The target was a DUF1902 domain-containing protein from Streptosporangiaceae: MTAHRLTFKVTRSRALDTGEDVWVALAVGAPGSVSGESLAELVEEVEAVKHFCLGLPKETPVSVEYVYELPGLPQDVLTSYRRERAHLDESARAIAVRLREAGLSERDSAMLLDVPESRTDLLERSA

The starting binder was an antibody Fv: VH: QVQLVESGPGRVKPSQTLSLTCTVSGDSISKNRRIWNWIRQPAGKELEWIGRIFANGFPQYNPSLKSRVTISVDRSKNEFSLTLNSVTAADTAVYFCGRMVPDRGLDYWGQGTLVTVSS VL: AIQMTQSPSTLSASVGDRVTITCRASQDVYKYLAWYQQKPGKAPKLLIYDADSLESGVPTRFSGSGSGTEFTLTISSLQPDDFASYYCQQYRRYVTFGRGTKVEIK

Predicted starting complex, target first:
């Protein structure tokens, strides 16, 4: 199945009516513009319009990519941080498998990895 | 209550530029999920979509009119406008403005304004 | 461009009749289809959106069906207020209207 992708460029802007800072998302290569007072609100608005922006049925899976453009933060710094965190999580999962094979509990494994027990995504054997 | 009102000259001479403004009340031109449209209907004929503009200022135009059409937004006045260049008698029509939301066609229309192209 | 073929162009009917109007798209528009009612000298009024969703305030005798390329507007029991022109409209890619169907008194 072909994956459908839609990229939104996200910036901070000043609302014309209130003068308050808001998040603005602009579709890249497609029509669409939404805003929100928080990133959570912004994401809700993007999810509500993504199929219309691409002319696709609402049941069609659409992967949304967000590219954040913030003053004083080079684009690659946030991207590199998120990549490094993903890599660390992958390493933690690999280590957790070995700790489980050695007979350690999830609690002891979380302590050794220096992660909360709530990070079950890291501590449990993935499917 | 959302209301759209078209305004502009009722008569334009051939080869000149037709300019119309749609004033929006009861809603904000910049609000999420709003797409602002122009539609026309010559007397006794079919509805023809002219184009639309999104909140981010991105326009889309009917390909048959694209070379002559400009749609723009004035956020400070809560208005959007239509400019149609090089008009002929074939451009005589009632012109409507309309609001579209992504999941629901054109839910609010202006009452329309007649523009006659004649010498 | 996506062409919309609407039939019939004119339909004569009596109060109480069941009326069916069809609309065919030249390309798949999924459910990005709306129906409008227009009376002489007035702006069109939205009846149906998303092919089969009834707009608020529209009488339940109006219904829409279809997806893809074939669509139908049905008036289950025609009332005097329903003598008007009806238009389909796709909004998947740009906007295209059907040529309209005039519903007249028989």
């Amino acid at each position: 199945m072909t994956a459908h992708r839609l990229t939104f460029k996200v910036t901070r802007s000043r609302a014309l009516d209130t003068g308050e800072d808001v998040w603005v998302a602009l579709a890249v290569g497609a029509p669409g513009s939404v805003s929100g007072e928080s990133l959570a609100e912004l994401v809700e608005e993007v999810e509500a319009v993504k199929h219309f922006c691409l002319g696709l049925p609402k049941e069609t899976p659409v992967s949304v990519e967000y590219v954040y453009e913030l003053p004083g933060l080079p684009q690659d710094v946030l991207t590199s941080y998120r990549r490094e965190r993903a890599h660390l999580d992958e390493s933690a999962r690999a280590i957790a498998v070995r700790l489980r094979e050695a007979g350690l509990s999830e609690r002891d494994s979380a302590m050794l990895l220096d992660v909360p027990e709530s990070r079950t995504d890291l501590l449990e054997r993935s499917a | 209550q959302v209301q759209l009102v078209e305004s502009g000259p009722g008569r334009v001479k051939p080869s000149q530029t037709l300019s119309l403004t749609c004033t929006v009340s009861g809603d904000s031109i910049s609000k999420n999920r709003r797409i602002w449209n122009w539609i026309r209907q010559p007397a006794g004929k079919e509805l023809e979509w002219i184009g639309r503009i999104f909140a981010n200022g991105f326009p889309q135009y009917n390909p048959s009119l694209k070379s002559r059409v400009t749609i723009s937004v004035d956020r400070s006045k809560n208005e959007f406008s239509l400019t149609l260049n090089s008009v002929t008698a074939a451009d005589t029509a009632v012109y409507f403005c309309g609001r579209m939301v992504p999941d629901r066609g054109l839910d609010y229309w202006g009452q329309g304004t007649l523009v006659t192209v004649s010498s | 461009a996506i062409q919309m073929t609407q039939s019939p162009s004119t339909l004569s009917a009596s109060v109480g009749d069941r009326v069916t109007i069809t609309c065919r798209a030249s390309q798949d528009v999924y459910k990005y289809l709306a129906w409008y009612q227009q009376k002489p000298g007035k702006a069109p009024k939205l009846l149906i959106y998303d092919a089969d969703s009834l707009e608020s305030g529209v009488p339940t005798r109006f219904s829409g069906s279809g997806s893809g390329t074939e669509f139908t507007l049905t008036i289950s029991s025609l009332q005097p207020d329903d003598f008007a022109s009806y238009y389909c409209q796709q909004y998947r890619r740009y906007v295209t209207f059907g040529r309209g169907t005039k519903v007249e008194i028989k």

Numbering is sequential along each chain, rather than by an antibody scheme. Binder residues are marked VH or VL, and unmarked residues belong to the target.

The site comprised a helix bearing E45, A48, V49, H51 and F52, the following loop from G55 to K58, and strand and loop residues including V24, L26 and P31 to S35. All structures and binding effects were computed, not measured. Each trial was compared with the parent, the best design up to that point.

## Trial 1: VL R92S

With VL R92S in place, the parent was predicted to be the better binder. The CDR-L3 arginine had rested against G55 and hydrogen-bonded to its backbone. Serine was probably too short to do so, although the variant could not be placed reliably on the target.

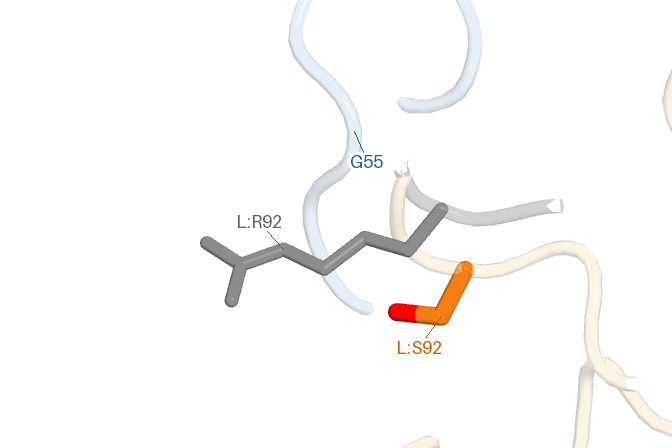
VL R92S is shown near target G55, with the old side chain gray, the new one orange and the target blue. Each close-up shows one of several predicted models, with close polar atoms joined by dashes; the text goes by what most predictions agree on, which may be fewer bonds.

## Trial 2: VL Y30F

Here VL Y30F kept predicted binding about steady, and the parent stayed. Both rings at this CDR-L1 position lay against P57, suggesting that the tyrosine hydroxyl added little.

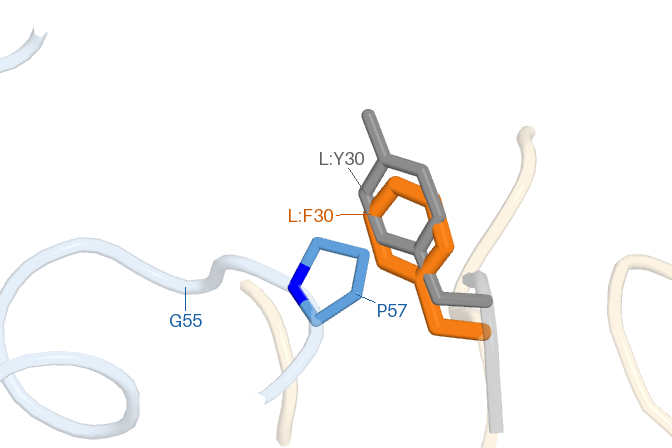
VL Y30F is shown beside target G55 and P57.

## Trial 3: VH F58T and VH P102V

When VH F58T and VH P102V were applied, modelled binding strengthened, and both swaps were carried forward. In CDR-H2, threonine gave up the phenylalanine's contact with P31. In CDR-H3, valine kept the proline's contact with F52 and also reached V49. Better coverage of this hydrophobic helix face may have helped, but neither swap was tested alone.

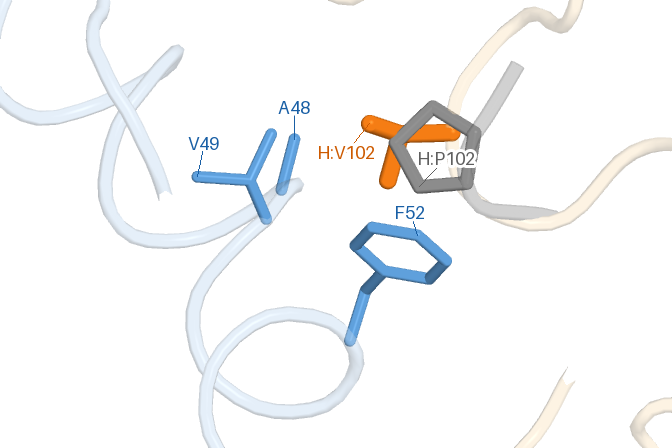
VH P102V is shown with target A48, V49 and F52.

## Trial 4: VH R33G

VH R33G left the parent as by far the better predicted binder. Glycine removed the CDR-H1 side chain that had formed a salt bridge with E45 and touched V49. That loss was a likely cause, though the variant's pose was uncertain.

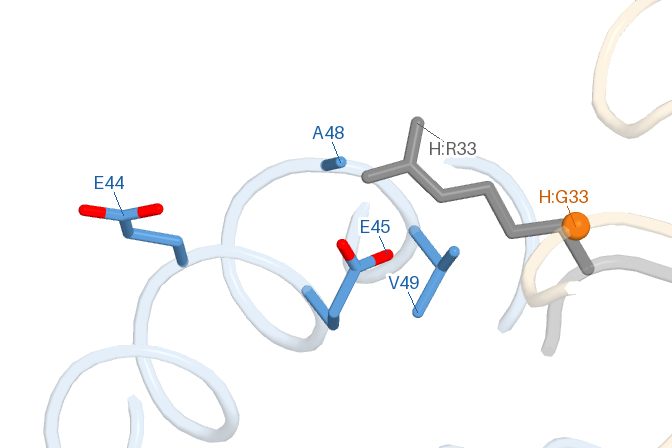
VH R33G is shown with target E44, E45, A48 and V49.

## Trial 5: VH D103Y

Here VH D103Y raised predicted binding and gave a new parent. The CDR-H3 aspartate, originally salt-bridged to K58, had merely touched it since trial 3. Tyrosine kept that contact, lay against A48, V49, H51 and F52, and made backbone hydrogen bonds with A48, H51 and F52. A broad ring with a polar tip appeared to suit the helix end, where backbone groups often lack partners. Nearby, VH F54 shifted from F52 to G32, and VH N56 gained a hydrogen bond to S33.

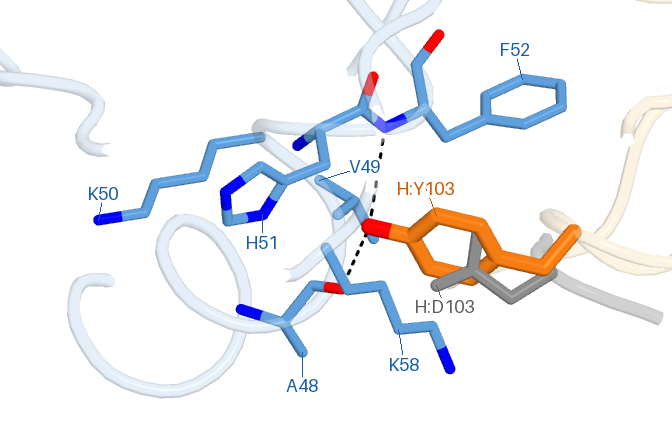
VH D103Y is shown with target A48 to F52 and K58.

## Trial 6: VL R92Y

When VL R92Y was applied, computed binding weakened sharply. Tyrosine touched G55, L56 and P57 but lost the arginine's hydrogen bond to the G55 backbone, and several VH contacts rearranged. Together with the serine result, this suggested that a long, flexible hydrogen-bond donor mattered more here than extra packing.

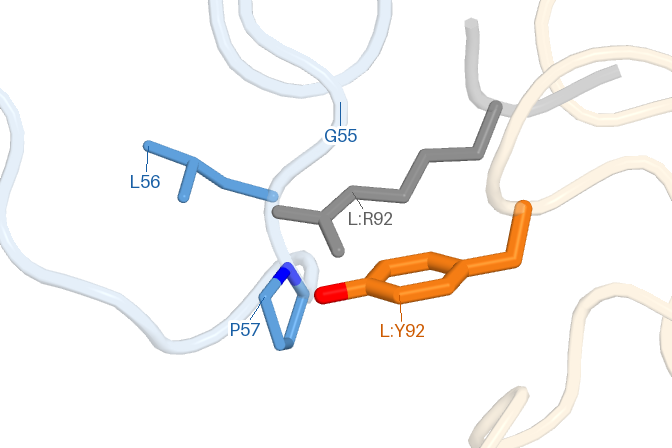
VL R92Y is shown beside target G55, L56 and P57.

## Trial 7: VH T58V and VL Y32H

With VH T58V and VL Y32H, the design was predicted to fall far short of the parent. Valine settled against L26, which threonine had only grazed. The CDR-L1 tyrosine had hydrogen-bonded to the H51 and L56 backbones while touching F52, G55 and L56, and histidine kept only the L56 bond. Losing this bridge between helix and loop seemed the likelier cause, though the swaps were not separated.

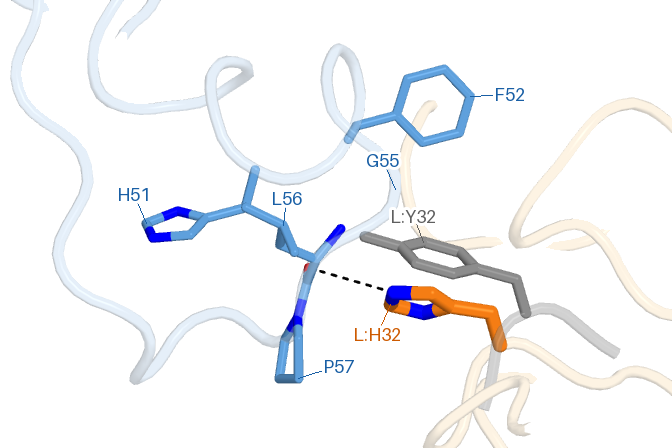
VL Y32H is shown with target H51, F52 and G55 to P57.

## Trial 8: VH V102S

Here VH V102S greatly lowered predicted binding. Both side chains touched F52, and the variant even added contacts elsewhere, so the contacts did not explain the drop. One possibility was that a small polar group covered the F52 ring less favorably than valine did.

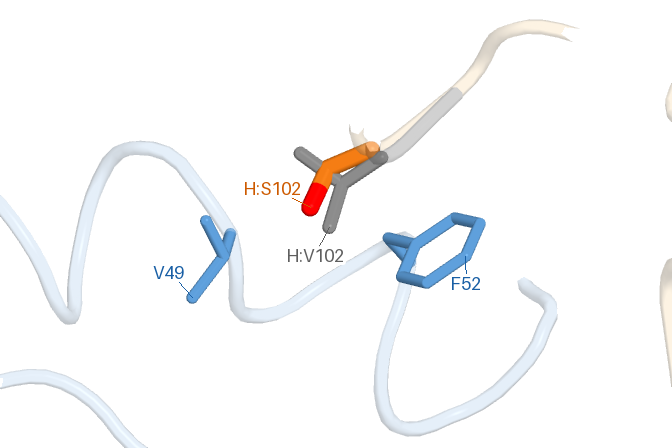
VH V102S is shown beside target V49 and F52.

## Trial 9: VH R33S

When VH R33S was applied, binding was expected to weaken greatly, and no dependable pose emerged. Like glycine, serine lacked the length and charge that had let arginine pair with E45, which plausibly explained both results.

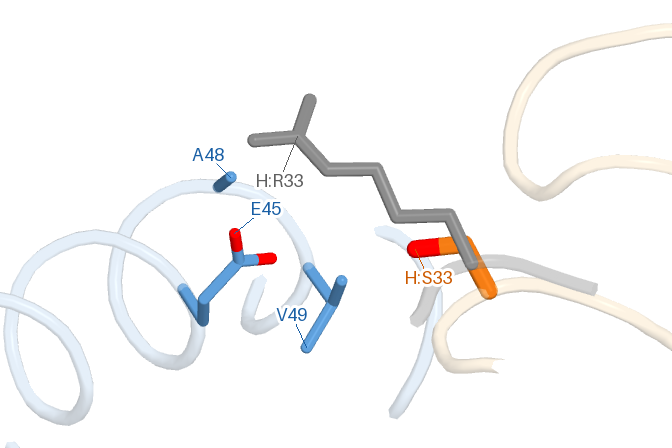
VH R33S is shown with target E45, A48 and V49.

## Trial 10: VH N32V and VH I35L

After VH N32V and VH I35L, both in CDR-H1, the parent remained much the better predicted binder. Asparagine had touched V34 and E45 and hydrogen-bonded to the backbone and side chain of S35, whereas valine only brushed S35 and E45. Leucine preserved the isoleucine's contact with F52. The lost polar link to the strand was therefore the main suspect, although it was not isolated.

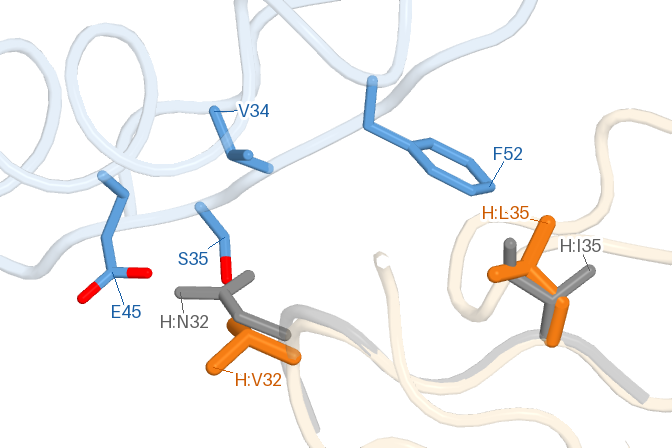
VH N32V and VH I35L are shown with target V34, S35, E45 and F52.

## Trial 11: VH F54K and VL Y32L

Here VH F54K and VL Y32L lowered modelled binding steeply and left the pose unresolved. Lysine put a charge where a ring had met P31 and G32, while leucine had no hydroxyl to offer the H51 and L56 backbones. Either swap, or both, could have been responsible.

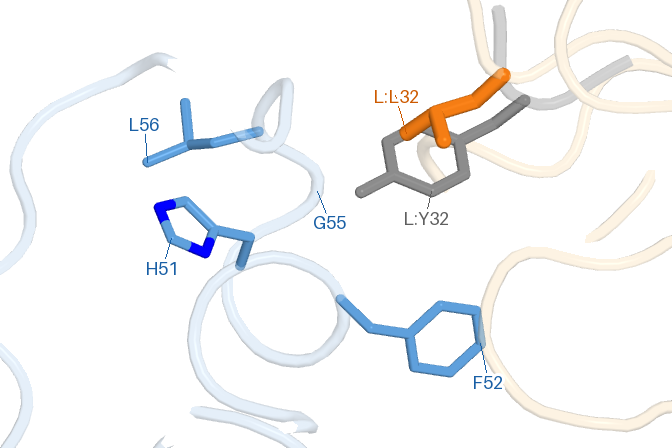
VL Y32L is shown with target H51, F52, G55 and L56.

## Trial 12: VH R33Y and VH T58I

When VH R33Y and VH T58I were applied, predicted binding weakened. Tyrosine replaced the E45 salt bridge with a hydrogen bond and leaned on A48 and V49. Isoleucine met L26 more fully than threonine had, while VH N32 lost contact with E45. The drop was smaller than with glycine or serine at VH 33, perhaps because tyrosine partly stood in for arginine, but the second swap clouded that comparison.

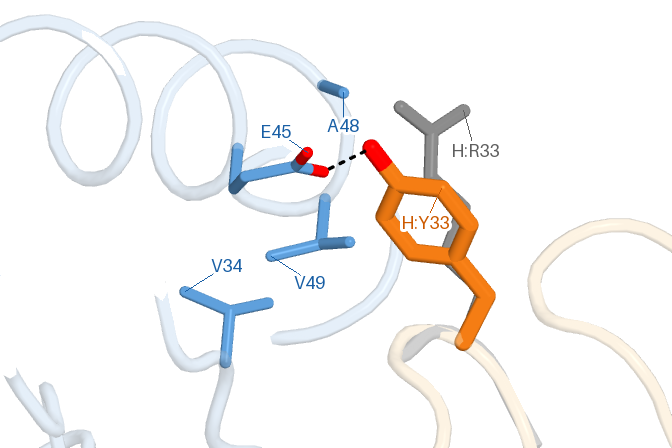
VH R33Y is shown with target V34, E45, A48 and V49.

## Trial 13: VH R33V

With VH R33V in place, the parent was predicted to bind far better. Valine only skimmed E45 and V49, suggesting that a short hydrophobic group could not make up for the salt bridge.

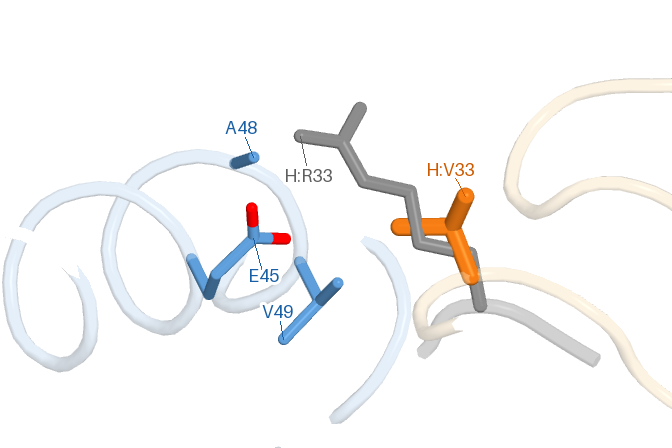
VH R33V is shown with target E45, A48 and V49.

## Trial 14: VL Y30H

Here VL Y30H held computed binding roughly level and was not kept. Histidine retained the tyrosine's contact with P57 and added L56. As with phenylalanine, a different ring seemed to serve equally well.

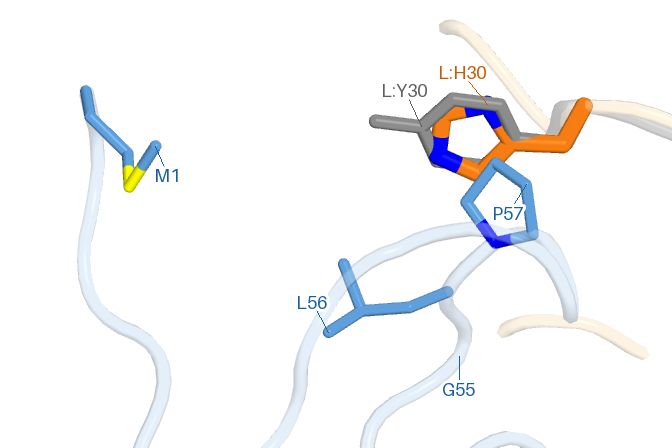
VL Y30H is shown with target M1, G55, L56 and P57.

## Trial 15: VH F54W

When VH F54W was applied, predicted binding strengthened, and the variant became the parent. The CDR-H2 phenylalanine had touched P31 and G32, and tryptophan held both while also reaching F52. Its larger ring apparently spanned the gap between loop and helix. Contacts also formed between VH N56 and V24, VH Q60 and P31, and VL Y91 and F52.

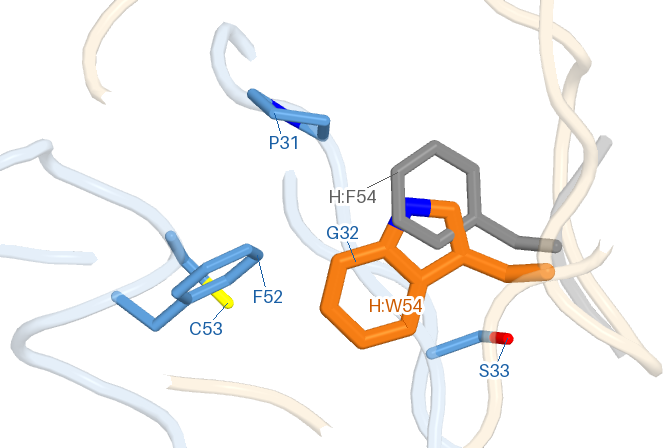
VH F54W is shown with target P31 to S33, F52 and C53.

## Trial 16: VH I35L and VL Y91D

With VH I35L and VL Y91D, the design roughly matched the parent in predicted binding, and neither swap was kept. Both positions touched F52 before and after. Added contacts of VH R52 with F52, VH W54 with C53 and VH T58 with P31 brought no evident net benefit.

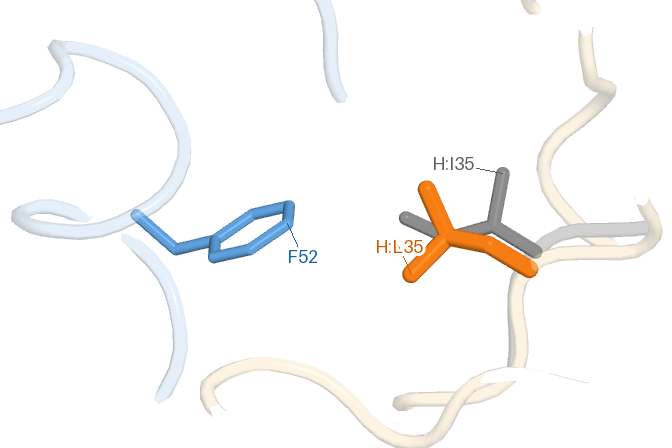
VH I35L is shown beside target F52.

## Trial 17: VL Y91D

Here VL Y91D alone kept predicted binding about steady, so the parent stayed. Aspartate at this CDR-L3 position touched F52 as tyrosine had, and VH R52 again joined in, possibly offsetting the lost ring. The similarity to trial 16 implied that VH I35L was nearly neutral, supporting the suspicion of VH N32V in trial 10.

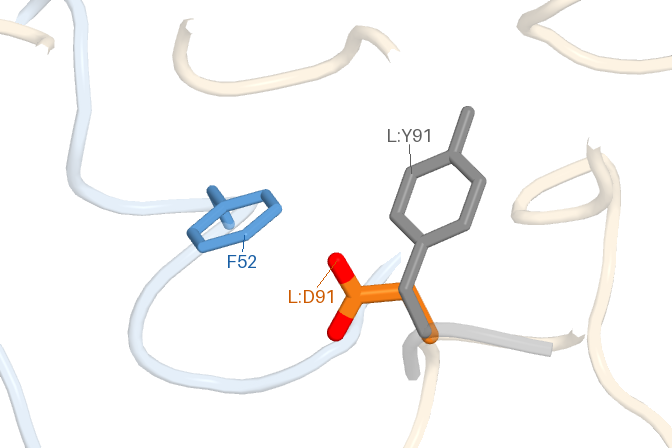
VL Y91D is shown beside target F52.

## The final design and its lessons

The best design came from trial 15 and carried VH F54W, VH F58T, VH P102V and VH D103Y. It was predicted to bind far better than the start, with a confidently modelled interface.

Its sequence was: VH: QVQLVESGPGRVKPSQTLSLTCTVSGDSISKNRRIWNWIRQPAGKELEWIGRIWANGTPQYNPSLKSRVTISVDRSKNEFSLTLNSVTAADTAVYFCGRMVVYRGLDYWGQGTLVTVSS VL: AIQMTQSPSTLSASVGDRVTITCRASQDVYKYLAWYQQKPGKAPKLLIYDADSLESGVPTRFSGSGSGTEFTLTISSLQPDDFASYYCQQYRRYVTFGRGTKVEIK

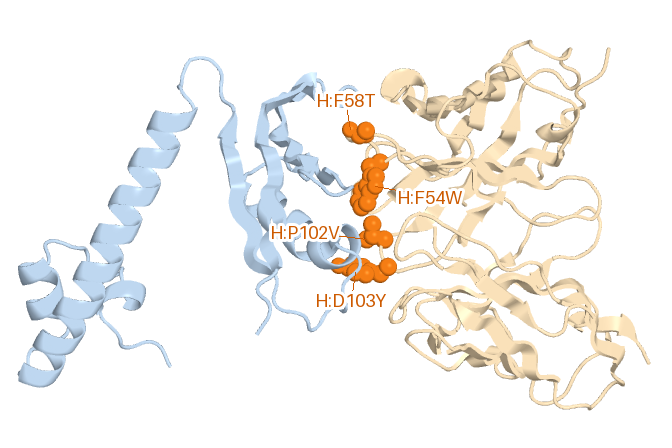
The final complex is shown with the target pale blue, the binder pale orange and the side chains changed from the start as orange spheres.

The predictions favored surrounding F52 with aromatic and nonpolar side chains. Tryptophan at VH 54 linked it to P31 and G32, and tyrosine at VH 103 combined packing with hydrogen bonds to the helix backbone. At VH 102, valine was strongly preferred to serine.

Around that core, they favored specific polar partners: arginine at VH 33 for E45 and arginine at VL 92 for the G55 backbone. Paired swaps suggested, less firmly, asparagine at VH 32 for S35 and tyrosine at VL 32 for the H51 and L56 backbones. There was more freedom at VL 30, which accepted other rings, at VL 91, which accepted aspartate, and apparently at VH 35, which accepted leucine. The swaps to avoid were those that gave up the salt bridge or these hydrogen bonds, since predicted binding fell even when the replacement touched more of the target.